Our target is the tail fiber assembly protein from Enterobacterales.

Target sequence: MKLTDENKRKPVITLHSIMEGSSSITQVFYDEDGDWQFFDSEIISETDYMVVGVNQIISVDNSLLFLPDMSLGEKVQRTSKSGGWEKF

Starting binder: QDEEEEMEELLEEAEEKIKASKSGKSGVILAFVYAYAKHFLDQFKKYDDVDEDGEPSREDLFDFFKLFVKVILIIVEKEDEEEQ

The predicted pose of the binder on its target:
Amino acid sequence: MKLTDENKRKPVITLHSIMEGSSSITQVFYDEDGDWQFFDSEIISETDYMVVGVNQIISVDNSLLFLPDMSLGEKVQRTSKSGGWEKF
Amino acid sequence: QDEEEEMEELLEEAEEKIKASKSGKSGVILAFVYAYAKHFLDQFKKYDDVDEDGEPSREDLFDFFKLFVKVILIIVEKEDEEEQ
């Protein structure tokens, strides 16, 4: 599944710190339920979790347009915004 | 129909996980989040709109609700791992 082929209103899981721009997306999950999750590599406080639409997460990080086609249960990470996505 | 049953099952699962949580802080936060999830379930049962541009549909509300409950479960599981 490519993120850009999803319904723009489909809810995805991310972090408040990512949406406000104080942190960067370094980990992306397409889990076994077909849900997208976008995290940094920091320890996550329970109050930081947030649900937004696909269009909203792409709008704060355009590099998500370069995510590979992901199968259910796949996860990818990168070390920096300029780095490529690596399965892990 | 089947969507309402799935929502009720997800709420029951979330409630069980919250009750089993060992963290007092997360327990209070999750109880407030659970109360909001029950509110959405009640609105979902009354919502009869068709899908229209710019407005939430019944399917959109259901998708949001499912993911919201999933976030509760992630928080509970993470808190339990940290307490170990």

Every structure and every binding effect described here was computed, and nothing was measured at the bench.

## Step 1: K70H

The first mutation, K70H, swapped a lysine on the binder's third helix for histidine. Predicted affinity decreased, so the starting design remained the parent. In the parent, Lys70 formed salt bridges with three acidic target residues, Asp31, Asp33 and Asp35. With histidine there, the model could not settle the binder on the target, so there are no new contacts to read. A likely reason is charge: histidine is mostly neutral near physiological pH, and it would answer those aspartates weakly.

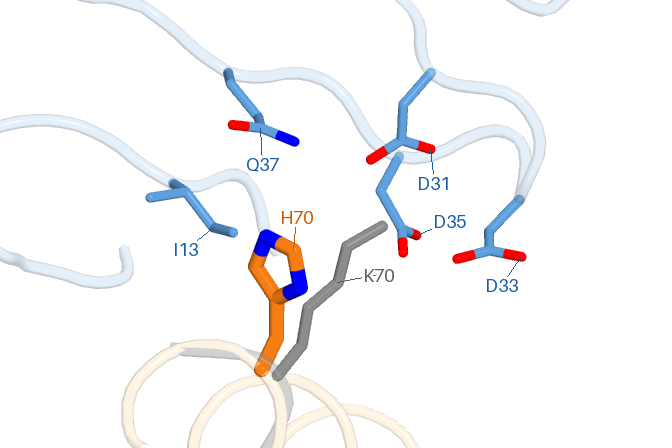
Close-up of K70H laid onto the parent's pose, with the old side chain in gray, the new one in orange and target residues Ile13, Asp31, Asp33, Asp35 and Gln37 in blue. Only one of the repeated predictions is pictured each time, with dashes for its possible hydrogen bonds; the description keeps to bonds found in a majority of the models.

## Step 2: L67F and K78M

Two mutations on helix 3 came together here, L67F and K78M. The pair was predicted to bind less well than the parent, which was kept. Leu67 had been nestled among the target's Pro11, Val12, Ile13, Asp35 and Val51, while Lys78 only grazed Ile44 and Tyr49. Neither new side chain could be placed with confidence. Phenylalanine is larger than leucine and may have been too bulky for that crowded spot, but K78M changed at the same time, so the loss cannot be pinned on either one.

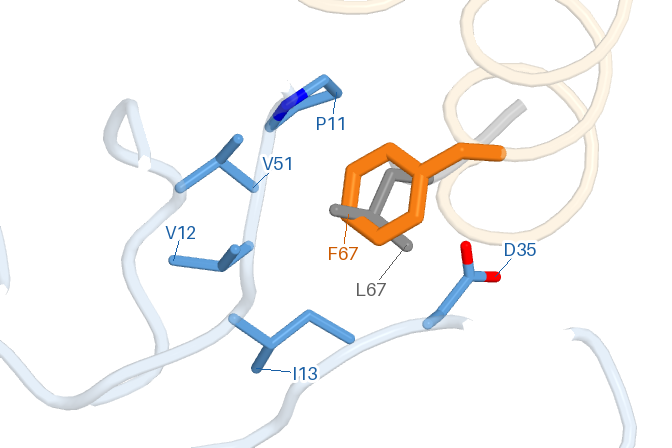
Close-up of L67F, with target residues Pro11, Val12, Ile13, Asp35 and Val51.

## Step 3: E55R and K70R

Next came E55R, in the loop before helix 3, together with K70R. Again predicted affinity decreased, and the parent stayed in place. Glu55 had been only lightly in touch with the target's Arg9, and Lys70 held its salt bridges to Asp31, Asp33 and Asp35. The variant had no reliable placement on the target. Arginine at 70 keeps the positive charge, so lost charge cannot be the explanation at that position. Arginine at 55, however, set a positive charge near the target's own Arg9, and that repulsion may have contributed. The two effects were not separated.

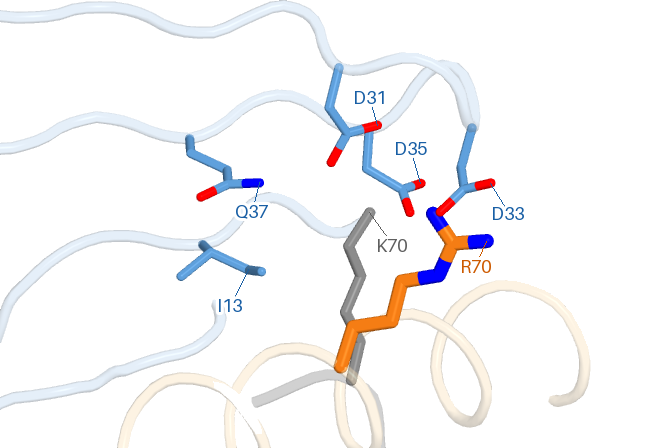
Close-up of K70R laid onto the parent's pose, with target residues Ile13, Asp31, Asp33, Asp35 and Gln37.

## Step 4: E55D and K70Q

The same two positions changed again, this time as E55D and K70Q. The result was another decrease in predicted affinity, and the parent did not change. E55D kept the negative charge near the target's Arg9 on a shorter side chain. K70Q was the bigger chemical change: glutamine is polar but uncharged, so it cannot form the salt bridges that Lys70 made with the target's aspartates. That is the likelier source of the loss, though only an inference, since the model gave no trustworthy pose and the mutations came as a pair.

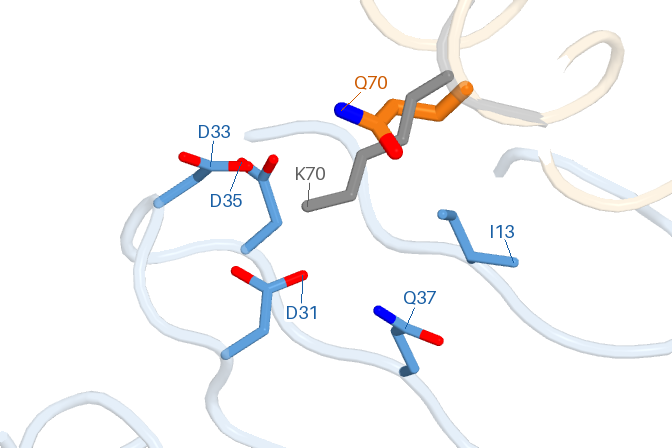
Close-up of K70Q laid onto the parent's pose, with target residues Ile13, Asp31, Asp33, Asp35 and Gln37.

## Step 5: E52K and K78G

This step joined E52K, in the loop, with K78G, near the end of helix 3. Predicted affinity was about the same, and the parent was retained. Glu52 had sat at the fringe of the target's Arg9, and Lys78 at the fringe of Ile44 and Tyr49. Afterward neither position held a lasting contact, while the binder's Ser26 came to rest against the target's Glu46. Since both original contacts were marginal, there was probably little to lose.

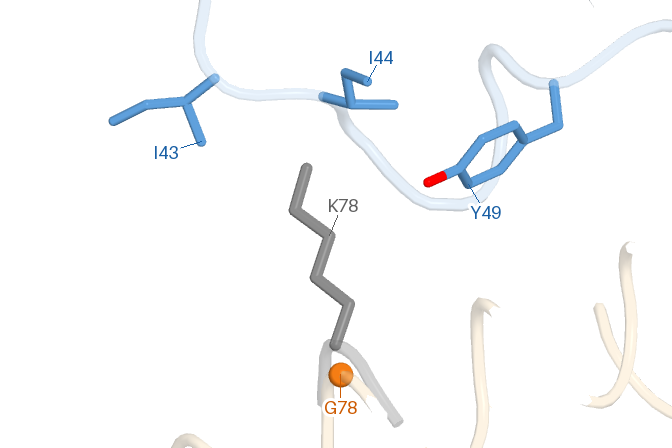
Close-up of K78G, with target residues Ile43, Ile44 and Tyr49.

## Step 6: F64W

F64W was a single mutation in the middle of helix 3, trading one aromatic side chain for a larger one. Predicted affinity increased, and the F64W design became the new parent. Phe64 had packed on the target's Val51. Trp64 covered Pro11, Val51, Val52 and Gly53, and its side chain also hydrogen-bonded to the backbone of Arg9. Elsewhere, the binder's Lys25 gained a salt bridge with Glu46. Tryptophan offers both a broad nonpolar surface and a polar N–H group, which plausibly suits this stretch of target strand. Because nothing else was mutated, the gain belongs to this change.

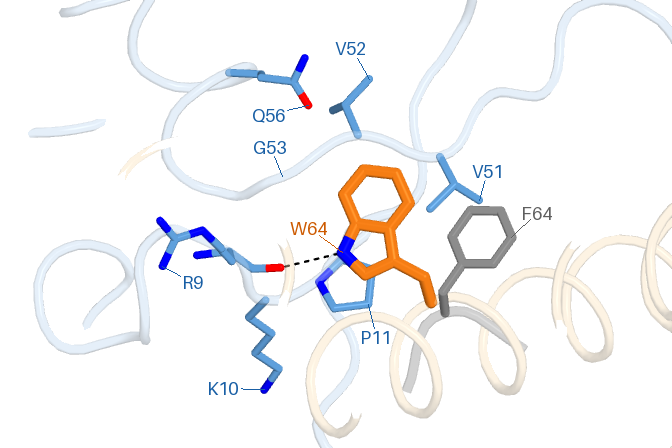
Close-up of F64W, with target residues Arg9, Lys10, Pro11, Val51, Val52, Gly53 and Gln56.

## Step 7: V33L and I74Q

With Trp64 now in the parent, the next pair was V33L on helix 2 and I74Q on helix 3. The predicted affinity of the pair rose above the parent's, so both mutations were carried forward. Position 33 had no steady contact with the target before or after. At 74, isoleucine had skimmed Ile13 and Tyr49, and glutamine skimmed Ile13 and Gln37 instead. Other binder residues closed in as well: Phe68 on Val51, Lys70 on Asp35 and Lys78 on Glu46. A polar side chain may be at ease beside the target's Gln37, but the contacts at the mutated sites were slight, and they do not show which mutation mattered.

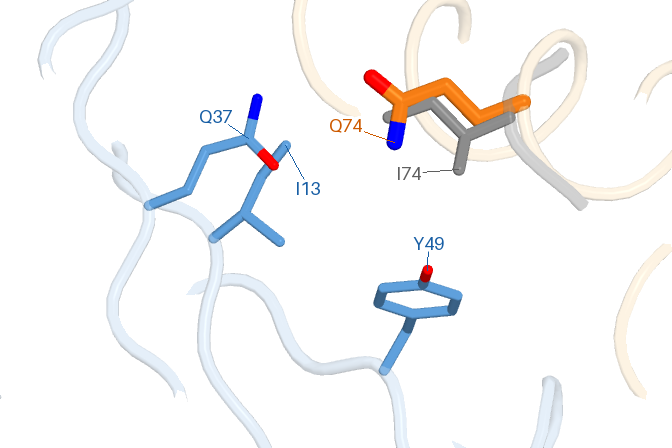
Close-up of I74Q, with target residues Ile13, Gln37 and Tyr49.

## Step 8: F68Y and K78I

Two more helix 3 positions changed together, F68Y and K78I. Predicted affinity increased once more, and this double mutant became the parent. Tyr68 packed on the target's Val51 just as Phe68 had. At 78, lysine had hydrogen-bonded to the backbone of Ile44 and lain against Glu46; isoleucine gave up that hydrogen bond but packed on both Glu46 and Tyr49. The added nonpolar contact with Tyr49 may have helped, though F68Y could equally have had a share.

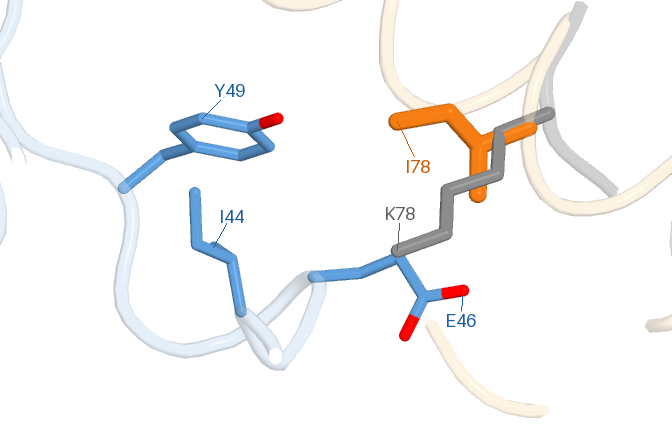
Close-up of K78I, with target residues Ile44, Glu46 and Tyr49.

## Step 9: W64H and E82R

Now the tryptophan itself was replaced, with W64H arriving alongside E82R near the binder's C-terminus. Predicted affinity fell sharply, and the parent was kept. Trp64 had been covering Pro11, Val51, Val52 and Gly53 and bonding to the backbone of Arg9. Glu82 had sat close to the target's Glu46, a pairing of like charges that arginine should, on paper, have relieved. The model found no dependable pose for the variant. Histidine's smaller, more polar ring probably could not replace tryptophan's nonpolar cover, although E82R was never tested alone.

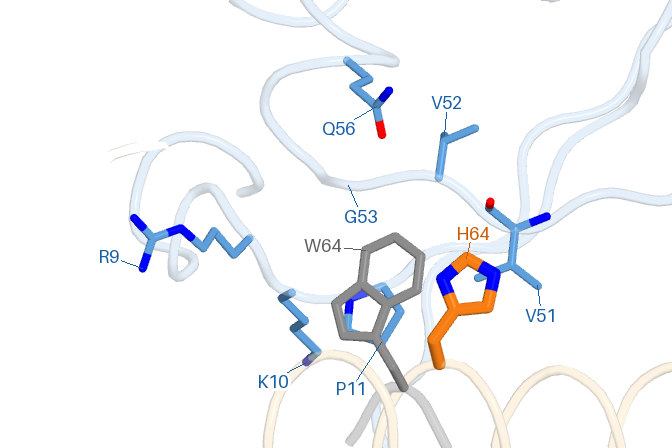
Close-up of W64H, with target residues Arg9, Lys10, Pro11, Val51, Val52, Gly53 and Gln56.

## Step 10: I75V

I75V was a lone, conservative mutation on helix 3. It left predicted affinity about where it was, and the parent was not replaced. Ile75 had packed on the target's Glu46 and Tyr49; Val75 kept Tyr49 and let go of Glu46. The binder's Glu82 also moved out of its unfavorable closeness to Glu46. Valine is slightly smaller but just as nonpolar, which probably explains why so little changed.

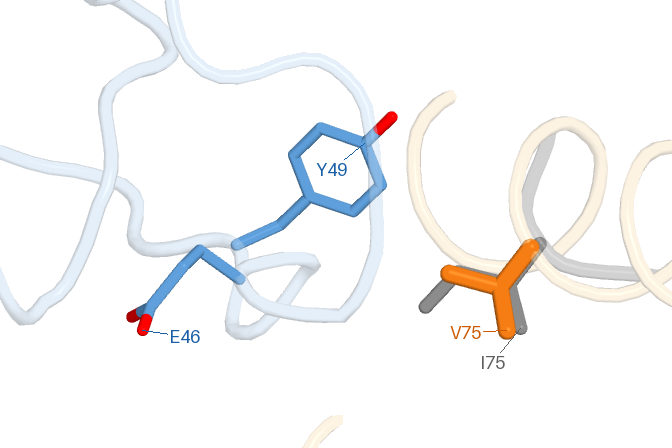
Close-up of I75V, with target residues Glu46 and Tyr49.

## Step 11: L67V

L67V returned to a position that had changed before, this time on its own and toward a smaller side chain. Predicted affinity stayed about the same, and Leu67 remained in the parent. Valine still packed on Pro11, Ile13 and Val51 but no longer reached Val12 or Asp35. Meanwhile the binder's Glu55 formed a salt bridge with Arg9, and Gln74 hydrogen-bonded to Gln37. Those polar gains may have offset the reduced nonpolar contact.

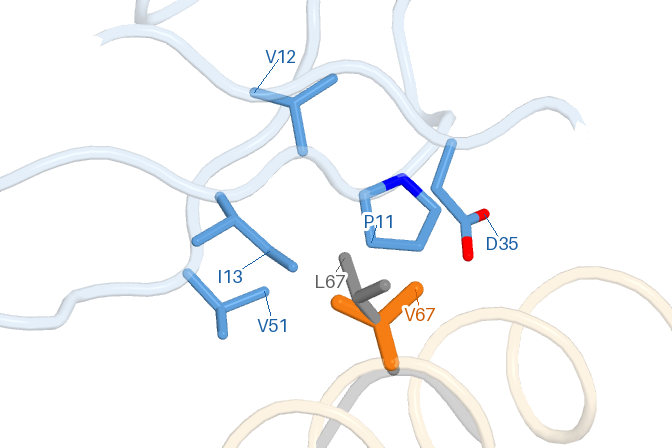
Close-up of L67V, with target residues Pro11, Val12, Ile13, Asp35 and Val51.

## Step 12: K25R and I75V

Here I75V came back, accompanied by K25R in the loop before helix 2. There was no real change in predicted affinity, and the parent held its place. Arg25 hovered at the edge of the target's Glu46 exactly as Lys25 had, with the same positive charge. Val75 again kept Tyr49 and lost Glu46. Both swaps preserved the chemical character of the side chain, which fits the flat result.

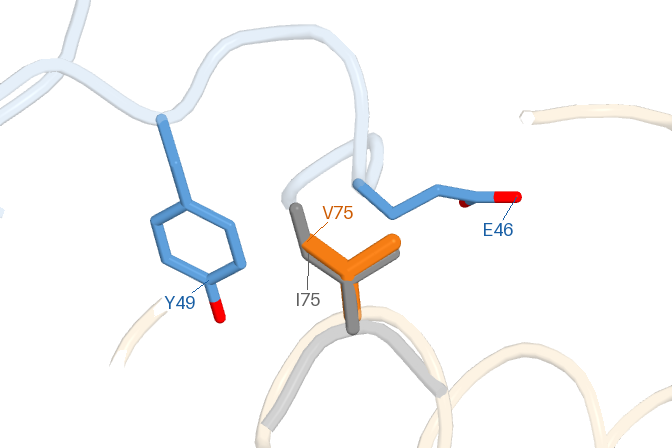
Close-up of I75V, with target residues Glu46 and Tyr49.

## Step 13: W64V and Y68S

W64V and Y68S replaced two neighboring aromatic residues on helix 3 at once. The predicted loss of affinity was large, and the parent was kept. Trp64 had supplied the broad packing and the hydrogen bond to Arg9's backbone, while Tyr68 had packed on Val51. The variant could not be docked with any confidence. Valine is nonpolar but small, and serine is both small and polar, so a good deal of aromatic surface went missing. How the loss divides between the two sites is unknown.

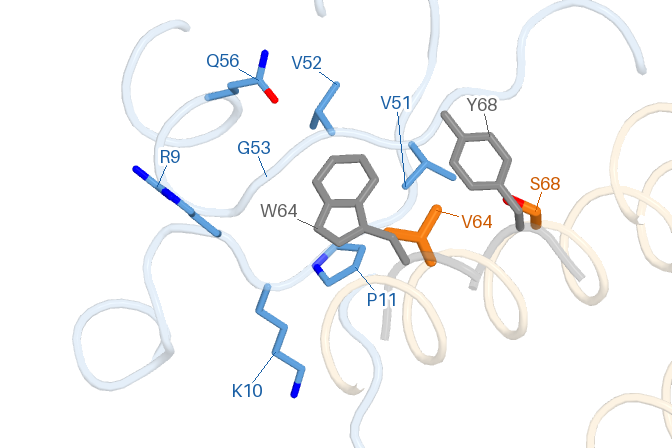
Close-up of W64V and Y68S, with target residues Arg9, Lys10, Pro11, Val51, Val52, Gly53 and Gln56.

## Step 14: D60A and I75Q

This pair, D60A and I75Q, changed both the early and the later part of helix 3. Predicted affinity dropped a long way, leaving the parent as it was. Asp60 had made a salt bridge with the target's Arg9, and Ile75 had packed on Glu46 and Tyr49. No believable pose emerged for the double mutant. Alanine has no charge to offer Arg9, and glutamine is a polar substitute for a greasy side chain; either change could have hurt, and the data do not tell them apart.

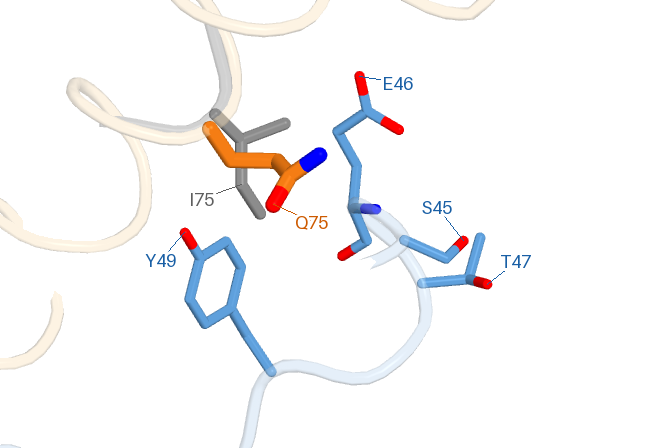
Close-up of I75Q laid onto the parent's pose, with target residues Ser45, Glu46, Thr47 and Tyr49.

## Step 15: I29V and V71A

I29V on helix 2 and V71A on helix 3 both trimmed nonpolar side chains. Predicted affinity increased, and the pair entered the parent. Position 29 shifted its packing from the target's Thr47 to Asp48. Position 71 kept Ile13 but gave up Tyr49. Around them, the binder's Ser26 hydrogen-bonded to Thr47, and Gln74 to both Gln37 and Tyr49. Ile78 lost its packing on Tyr49, and Glu82 was no longer crowded against Glu46. Perhaps the smaller side chains let polar neighbors settle closer, but the two mutations were not tried separately.

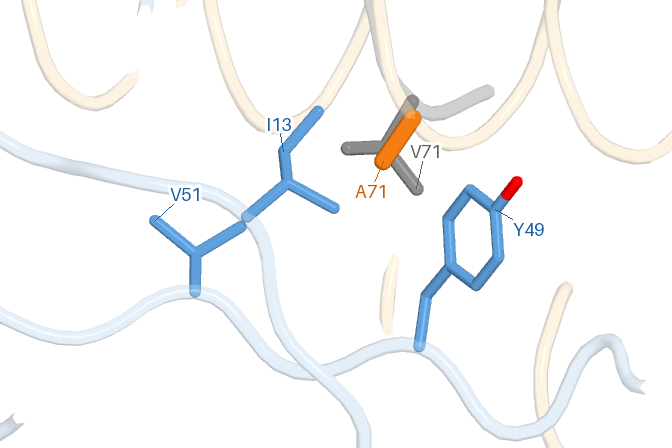
Close-up of V71A, with target residues Ile13, Tyr49 and Val51.

## Step 16: D60E

D60E lengthened one acidic side chain and changed nothing else. Predicted affinity decreased, so Asp60 stayed in the parent. The contacts alone would have suggested otherwise: Asp60 now barely met the target's Arg9, whereas Glu60 formed a salt bridge with it. Nothing in the interface explains the loss. It is a useful reminder that an added salt bridge does not guarantee a better prediction.

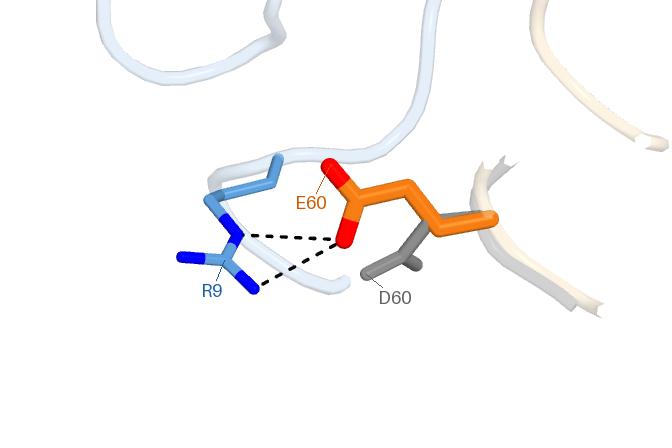
Close-up of D60E, with target residue Arg9.

## Step 17: A14L

A14L fell on helix 1, away from the target. Predicted affinity decreased here too, and the parent was unchanged. Neither Ala14 nor Leu14 had a steady contact with the target, so the interface offers no explanation.

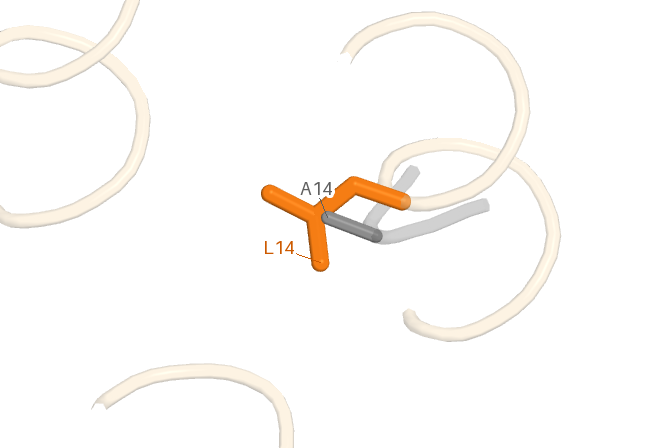
Close-up of A14L, where no target residue is close enough to be drawn.

## Step 18: D60E and D63A

Finally, D60E returned, now joined by D63A one helical turn along. Predicted affinity fell steeply, and the parent stood. Glu60 again made its salt bridge with Arg9, but Ala63 scarcely met Pro11, on which Asp63 had packed. The whole pose shifted: Ser26 lost its hydrogen bond to Thr47, Val29 its packing on Asp48 and Lys70 its packing on Asp35, while Glu79 drew near the like-charged Glu46. D60E alone had cost less against this same parent, so losing Asp63 probably added to the damage.

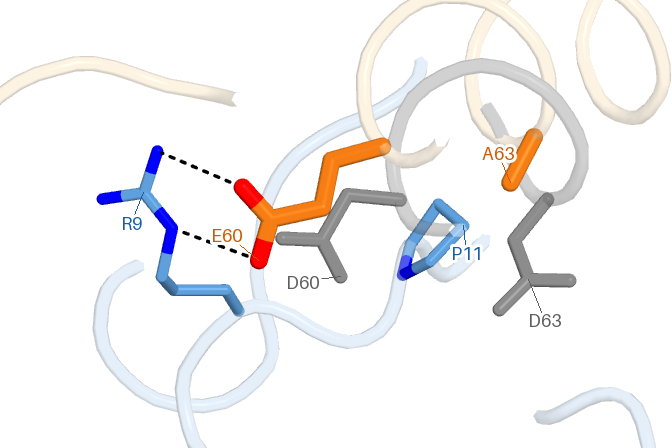
Close-up of D60E and D63A, with target residues Arg9 and Pro11.

## Where the design ended

The best design was therefore the one from step 15, carrying F64W, V33L, I74Q, F68Y, K78I, I29V and V71A. Its predicted affinity was far higher than the starting design's.

Final binder: QDEEEEMEELLEEAEEKIKASKSGKSGVVLAFLYAYAKHFLDQFKKYDDVDEDGEPSREDLFDWFKLYVKAILQIVEIEDEEEQ

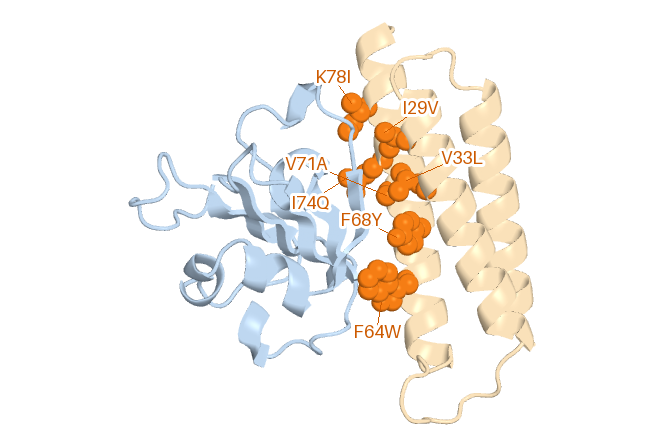
The whole final complex, with the target in pale blue, the binder in pale orange and the side chains that differ from the start as orange spheres.

## What this target wants from a binder

The predictions favor a third helix that carries most of the interface. Its center should be aromatic and nonpolar. Position 64 wants tryptophan over Pro11, Val51, Val52 and Gly53: the gain over phenylalanine was isolated, while histidine and valine fared far worse in pairs. Tyrosine at 68 sat well on Val51, though its own contribution was never separated. Position 67 accepted leucine or valine; phenylalanine came out worse, in company with K78M.

Beside that patch, the target's Asp31, Asp33 and Asp35 call for lysine at 70. Histidine alone was worse, and so were arginine and glutamine, each paired with a change at 55. Near Arg9, aspartate at 60 was favored over glutamate even though glutamate made the salt bridge, and Asp63 is best left alone.

Toward the end of the helix, position 75 wants a modest nonpolar side chain against Tyr49, isoleucine or valine alike, and glutamine is a risk there. Glutamine at 74 can hydrogen-bond to Gln37 and Tyr49, and alanine at 71 was compatible with that arrangement; both arrived in favorable pairs. Position 78 was more forgiving, with isoleucine part of the best design.

What to avoid, on these predictions, is shrinking the aromatic center, taking the positive charge away from the aspartates, or judging a mutation by its new contacts alone.